Researcher: The target is a VapC family toxin from a type II toxin-antitoxin system in Fibrobacter sp., with this sequence: MATESSQKLKVYAETTFFSYLTGRLTTDRLVTYRQMLTRSWWTNVAPLCEVFVSQHVIAEAKDGDSEQADKRLSSIAGVSELDGFKPEVIELARKLIDGFAVPKTEGADALHIATAAYYGMDVLLTWNCKHMANPFTLPKTKKILEAAGFACPNVTTPERFMEDQENE

The starting design is an 82-residue minibinder: MSRRVRKLLTMQMIRALLEGPSDSPEFRRNAKTLAEIALEYLDPRDREEREFYDAVMRYLRTGDAERLKRELRRILRRLRAQ

The two are predicted to dock like this:
Amino acid sequence: MATESSQKLKVYAETTFFSYLTGRLTTDRLVTYRQMLTRSWWTNVAPLCEVFVSQHVIAEAKDGDSEQADKRLSSIAGVSELDGFKPEVIELARKLIDGFAVPKTEGADALHIATAAYYGMDVLLTWNCKHMANPFTLPKTKKILEAAGFACPNVTTPERFMEDQENE
Amino acid sequence: MSRRVRKLLTMQMIRALLEGPSDSPEFRRNAKTLAEIALEYLDPRDREEREFYDAVMRYLRTGDAERLKRELRRILRRLRAQ
């Protein structure tokens, strides 16, 4: 009863989410569109969820321009942190790379997926459609994760997430 | 795009303009970009979505940021009441 009626979704939000959340508005229409949807998700959906990050998100958030990095880190402050350095997480990320679900050069992407799967996240929230929310590679990701004993999270974007809520 | 997501997008675009300093050069450029998003993704048959686009285009023609923010607050109140 209790597990059916009021459980919040567990959402692992990776670095691209925070980049769009805190980035300055620009003249780039696609960037601005994603910024508006990301801010909408943060305002309207995040309070209904349990949101998590890991050290891998924090490490990536420190990159680049120091002012922008400070903004990303400030938005992450207070978000629950998963231990992404557990040996089991590192090994799961390696399996994703060895199985060609994620390119060898994209170790951080593999670590995000592995962290979300290991800790049983319902959702991996990302704008990275090339290496994470990619419908052409996700079946392989799911196969590798399930062979290792883990359910595959719903890997999706803020836009897709909000559209899917509409259909409930 | 569903009406619910269009509504959320519209509300967030309104908030971005209401929160921005209207005397900066970024404000006008941001307003133009948001109008382009509205043209691509919003539905002109929806009253609030049409009014948002019209208000921003009026601002781009006239430079009257005070009127723009007044109109946007009114639209936001109606969206929040739905």

How does it sit?

Modeller: All structures and outcomes here are computed predictions, unconfirmed by experiment. The binder's first helix lies across the target's Tyr33, Met36 and Leu37, and its N-terminal end reaches the target's Met162 to Glu166. Its second helix covers the target's loop at Leu25 and Thr27 and the helix that follows.

Researcher: Swaps are in the binder, and each trial is compared with the working design, the best so far. What does arginine 4 to glutamine do? The arginine hydrogen-bonds to the target's Gln165 and rests against Glu166.

Modeller: The variant is predicted to bind far more weakly, and has no reliable pose. Losing a positive charge beside an acidic stretch of the target may be the cause.

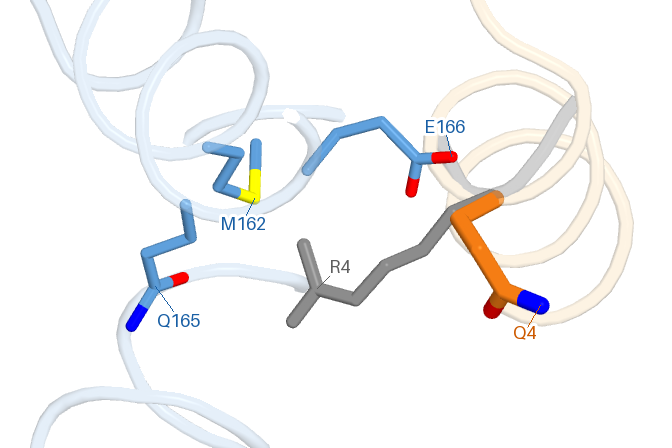
Arginine 4 to glutamine, overlaid on the earlier pose near the target's Met162, Gln165 and Glu166, with the old side chain gray, the new one orange and target residues blue. Here and below, any dashes link polar atoms that lie close in one sampled model; a bond that most other predictions lack is treated as absent in the text.

Researcher: And threonine 33 to valine with leucine 34 to phenylalanine? The threonine touches the target's Thr27 and Thr32, the leucine its Met36.

Modeller: The modelled interface improves, and this becomes the working design. Val33 keeps both contacts, while Phe34 reaches the target's Thr32 as well as Met36. The binder's Arg29 gains a hydrogen bond to the backbone of the target's Leu25, though Arg4 and Ala16 lose some packing. Fuller nonpolar cover probably helps, but neither swap can be credited alone.

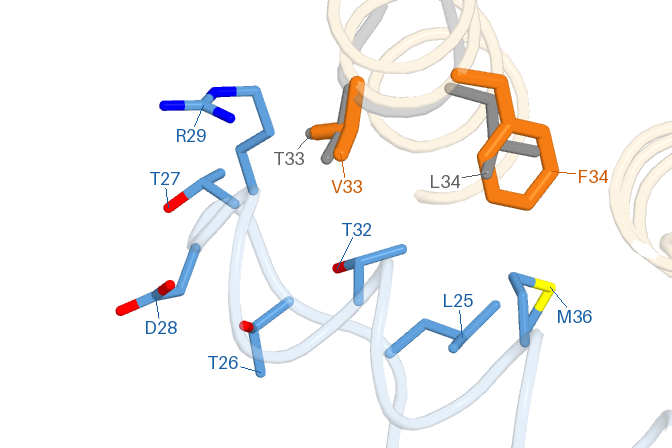
Threonine 33 to valine and leucine 34 to phenylalanine, with the target's Thr27, Thr32 and Met36.

Researcher: What about aspartate 23 to glutamate, in a loop without lasting target contact?

Modeller: Predicted binding is about the same. The glutamate keeps the charge and also stays clear of the target.

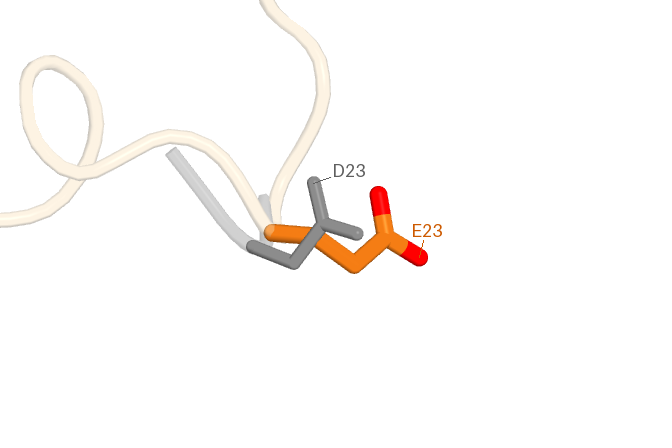
Aspartate 23 to glutamate, with no target residue near enough to draw.

Researcher: The binder's Arg29 has that bond to the target's Leu25 and lies against Thr26 and Thr27. What of arginine 29 to glutamine?

Modeller: The modelled interface holds level, so arginine stays. Glutamine retains only the Thr27 contact, which suggests the hydrogen bond is dispensable.

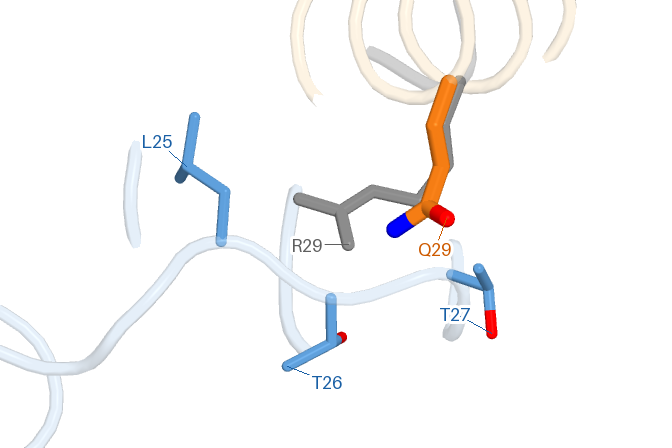
Arginine 29 to glutamine beside the target's Leu25, Thr26 and Thr27.

Researcher: Take methionine 1 to tryptophan with arginine 4 to leucine. The methionine touches the target's Tyr33, and the arginine bonds to its Gln165.

Modeller: The modelled interface deteriorates sharply. Trp1 spreads over the target's Tyr33, Glu159 and Glu163, and Leu4 meets Glu166, with a backbone hydrogen bond. The binder's Ser2 trades its bonds to the target's Glu163 for one to Glu166. Losing Arg4 is a likely cause, given the glutamine result, though tryptophan may contribute.

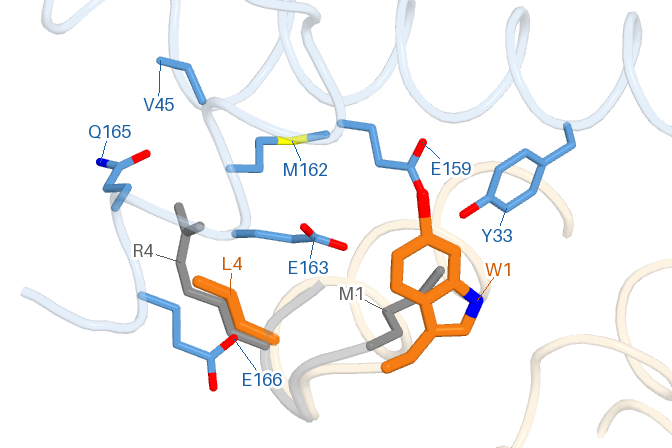
Methionine 1 to tryptophan and arginine 4 to leucine, near the target's Tyr33, Glu163 and Glu166.

Researcher: How about methionine 1 to threonine with tyrosine 41 to histidine? Both old residues lean on the target's Tyr33.

Modeller: Predicted binding hardly moves, and neither is kept. His41 preserves the contact, Thr1 only grazes the target, and Ser2 again loses its bonds to the target's Glu163. Those bonds therefore seem not to be essential.

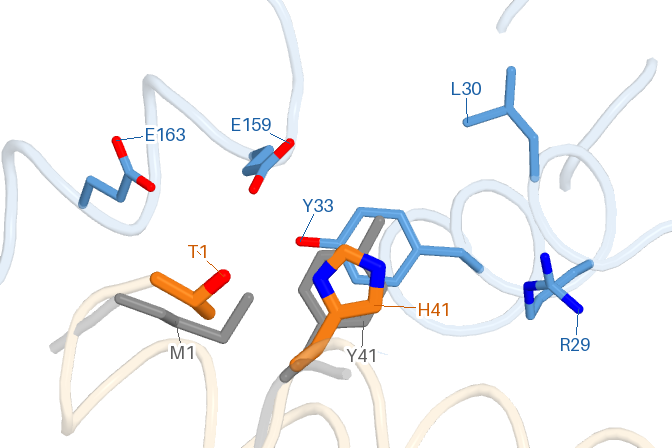
Methionine 1 to threonine and tyrosine 41 to histidine, around the target's Tyr33.

Researcher: And glutamine 12 to aspartate with asparagine 30 to methionine? The glutamine lies against the target's Met36 and Arg39, the asparagine against its Leu25.

Modeller: This pair is predicted to bind much more weakly, with no dependable placement. A charge pressed against the target's Met36 could be costly, even with Arg39 nearby, but the swaps cannot be separated.

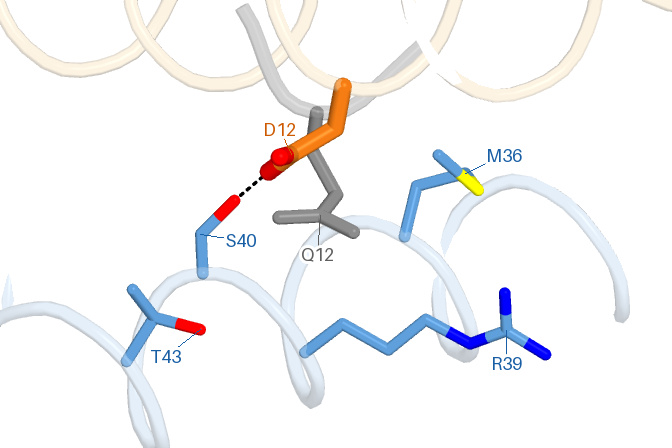
Glutamine 12 to aspartate by the target's Met36, Arg39 and Ser40.

Researcher: Ile37 of the binder nestles among the target's Arg29, Thr32 and Tyr33. What happens with isoleucine 37 to tyrosine?

Modeller: The modelled interface deteriorates severely, and the binder finds no settled pose. The space probably suits a compact hydrophobic side chain and cannot hold the ring.

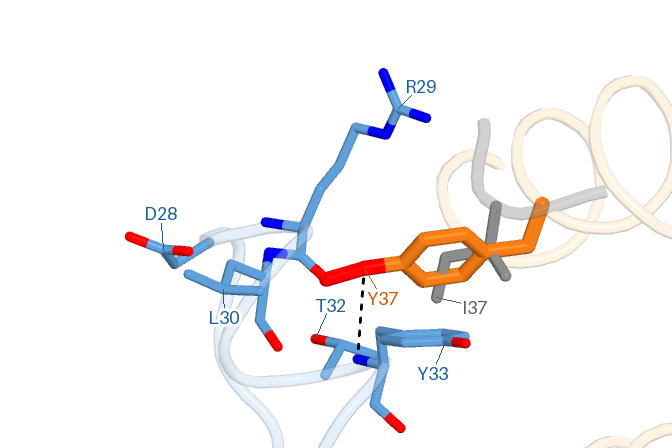
Isoleucine 37 to tyrosine among the target's Arg29, Thr32 and Tyr33.

Researcher: What of glutamate 66 to alanine, in the fourth helix, without regular target contact?

Modeller: The modelled interface is essentially unchanged. Alanine suits a helix and makes no contact either.

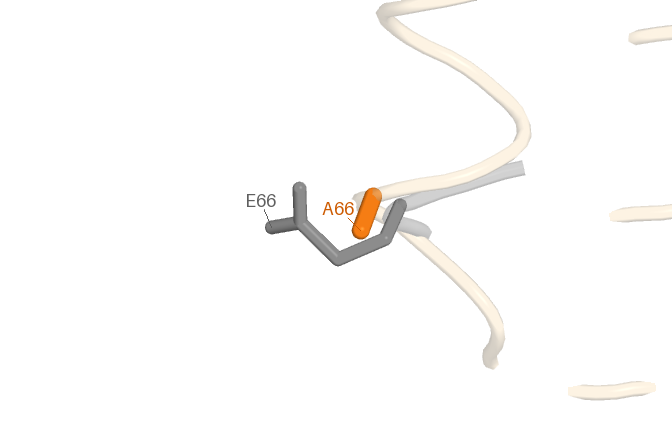
Glutamate 66 to alanine, with no target residue close enough to show.

Researcher: And arginine 15 to lysine? That arginine has no consistent partner on the target.

Modeller: Predicted binding stays about level, so the working design stands. Lysine conserves the charge and finds no partner, although the binder's Arg4 regains its packing on the target's Glu166.

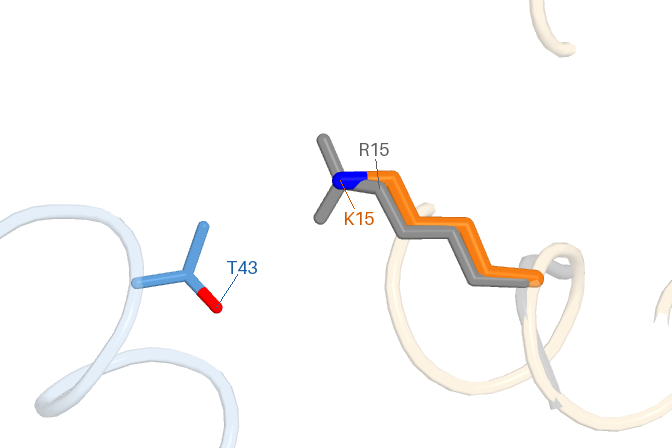
Arginine 15 to lysine near the target's Thr43.

Researcher: Consider arginine 4 to tryptophan with valine 33 to tyrosine. The arginine bonds to the target's Gln165, and the valine sits on its Thr27 and Thr32.

Modeller: Together they are predicted to bind far more weakly. Trp4 lies on the target's Met162 and Glu166. The binder's new Tyr33 hydrogen-bonds to the backbone of the target's Thr27 and meets its Arg29, but leaves Thr32. New contacts evidently need not mean a better design. Removing Arg4 could explain the loss, so the tyrosine's own effect is uncertain.

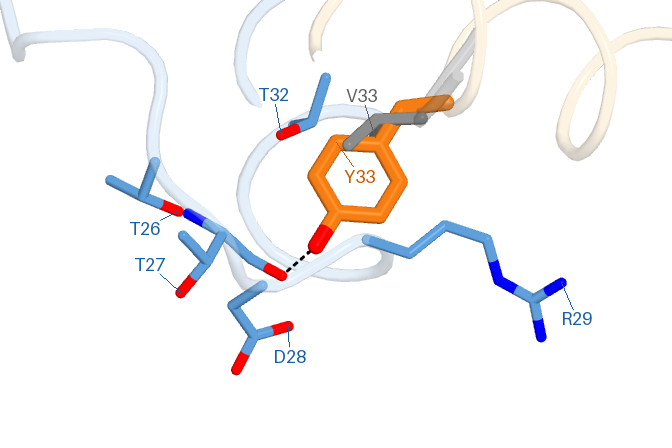
Valine 33 to tyrosine beside the target's Thr27, Arg29 and Thr32.

Researcher: What about arginine 15 to tyrosine with glutamate 36 to leucine? The arginine has no stable contact, and the glutamate just brushes the target's Arg29.

Modeller: The modelled interface deteriorates. Tyr15 stays off the target and Leu36 still only brushes it, so the contacts explain little. A lost attraction to the target's Arg29 is one possibility.

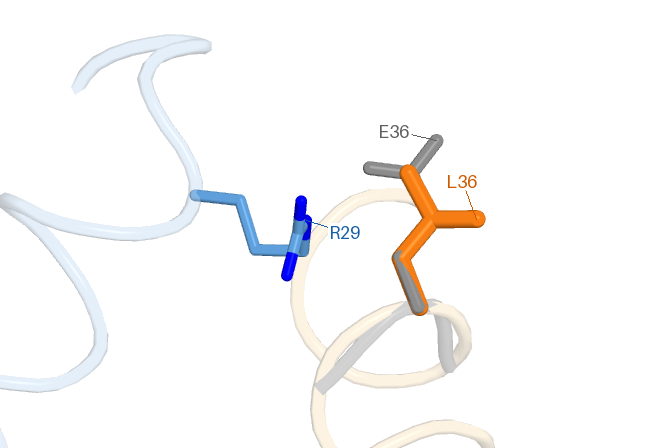
Glutamate 36 to leucine next to the target's Arg29.

Researcher: And glutamate 36 to asparagine alone, from that same light contact?

Modeller: It too is predicted to bind more weakly. Asparagine skims the target's Arg29 much as before. Both replacements remove a negative charge, which suggests that it matters even without close contact.

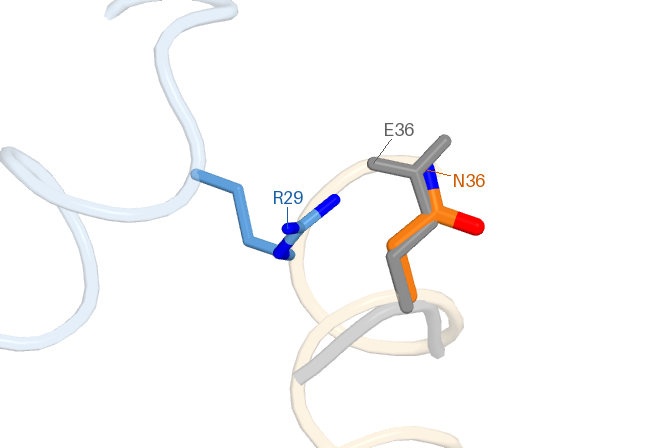
Glutamate 36 to asparagine next to the target's Arg29.

Researcher: How does glutamine 12 to threonine fare with alanine 35 to glycine? The glutamine touches the target's Met36 and Arg39, while the alanine has no steady contact.

Modeller: The pair is predicted to bind more tightly, and both enter the working design. Thr12 keeps the same partners, and Gly35 has none. A short, uncharged side chain may fit better against the target's Met36, but the contacts do not reveal which swap helps.

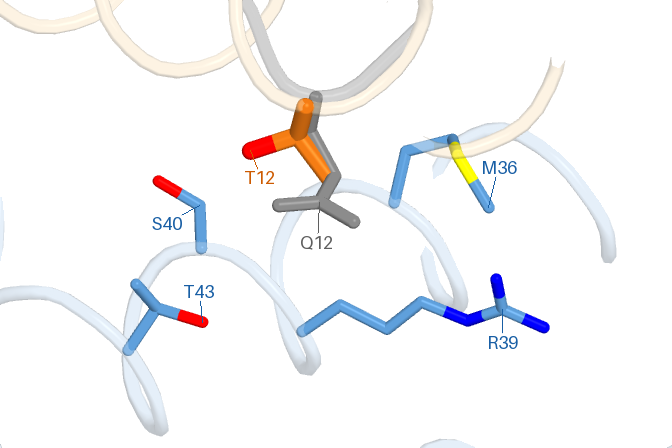
Glutamine 12 to threonine by the target's Met36, Arg39 and Ser40.

Researcher: Take arginine 29 to leucine with glutamate 40 to aspartate. The arginine engages the target's Leu25 to Thr27, and the glutamate forms a salt bridge with the target's Arg29.

Modeller: The modelled interface deteriorates. Asp40 keeps the salt bridge, while Leu29 scarcely reaches the target's Thr27. Since glutamine is tolerated at 29, that loop may prefer a polar neighbour, though the shorter acid could also be responsible.

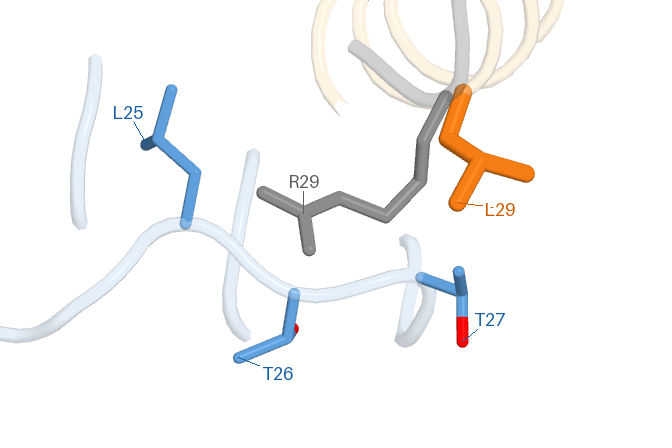
Arginine 29 to leucine beside the target's Leu25, Thr26 and Thr27.

Researcher: And leucine 9 to tryptophan with arginine 29 to glutamine? The leucine packs against the target's Tyr33 and Met36, the arginine against that same loop.

Modeller: Predicted binding is drastically weaker, with no trustworthy pose. The glutamine alone makes little difference in an earlier design, so tryptophan is the likelier cause, probably by crowding the middle of the interface.

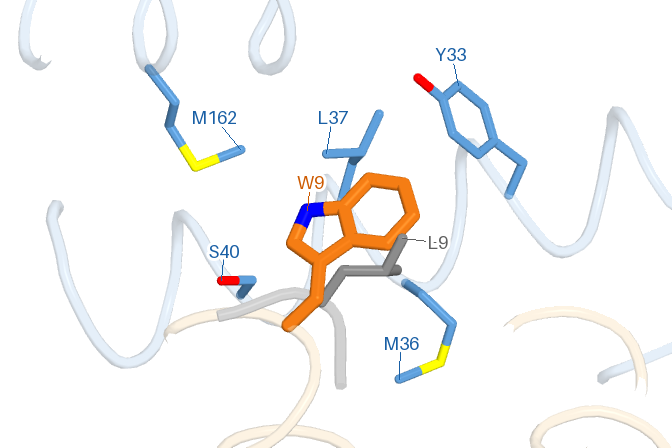
Leucine 9 to tryptophan among the target's Tyr33, Met36 and Leu37.

Researcher: Ala16 of the binder only just reaches the target's Met36 and Arg39. What does alanine 16 to valine do?

Modeller: The modelled interface improves, and valine joins the working design. It packs properly against the target's Met36, presumably filling a small gap. That seems to outweigh the binder's Thr12 and Asn30 losing touch with the target's Arg39 and Leu25, respectively.

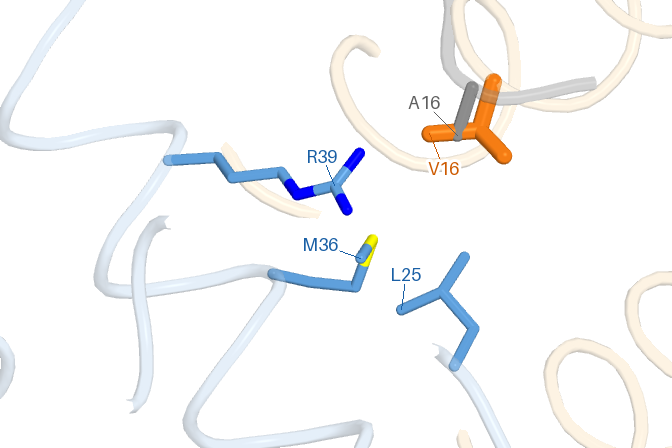
Alanine 16 to valine with the target's Leu25, Met36 and Arg39.

Researcher: What about methionine 13 to isoleucine with tyrosine 41 to isoleucine? They rest on the target's Met36 and Tyr33, respectively.

Modeller: This variant is predicted to bind more weakly and is set aside. Both isoleucines keep those partners, but the hydrogen bonds from the binder's Thr12 and Leu8 backbone to the target's Ser40 disappear. Branching at 13 might shift the first helix, or 41 may need a ring, as histidine's tolerance hints.

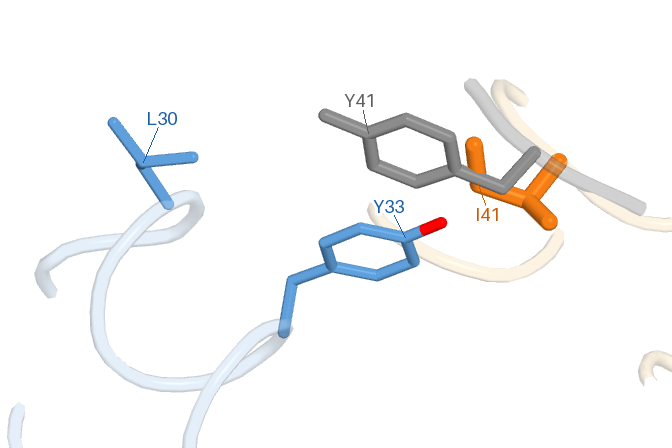
Tyrosine 41 to isoleucine near the target's Leu30 and Tyr33.

Researcher: Which design comes out best overall?

Modeller: The one carrying Thr12, Val16, Val33, Phe34 and Gly35. It has a confidently modelled interface and is predicted to bind far more tightly than the start: MSRRVRKLLTMTMIRVLLEGPSDSPEFRRNAKVFGEIALEYLDPRDREEREFYDAVMRYLRTGDAERLKRELRRILRRLRAQ

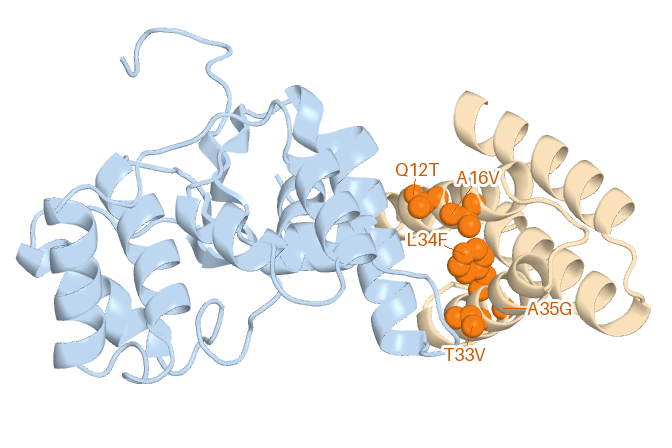
The final complex, with the target pale blue, the binder pale orange and the side chains changed from the start as orange spheres.

Researcher: What does this target want from a binder?

Modeller: The predictions favor close nonpolar packing around the target's Thr32, Tyr33 and Met36, supplied by the binder's Leu9, Met13, Val16, Val33, Phe34 and Ile37. They also favor a small polar residue at binder position 12, within reach of the target's Ser40, and probably a ring at 41, though these preferences come from paired swaps.

At the edges, they favor arginine at binder position 4, near the target's Gln165 and Glu166, and glutamate at 36, near the target's Arg29. Position 29 of the binder accepts arginine or glutamine. They argue against removing the charge at 4 or 36, against a bulky ring at 37 and probably at 9, and more tentatively against aspartate at 12.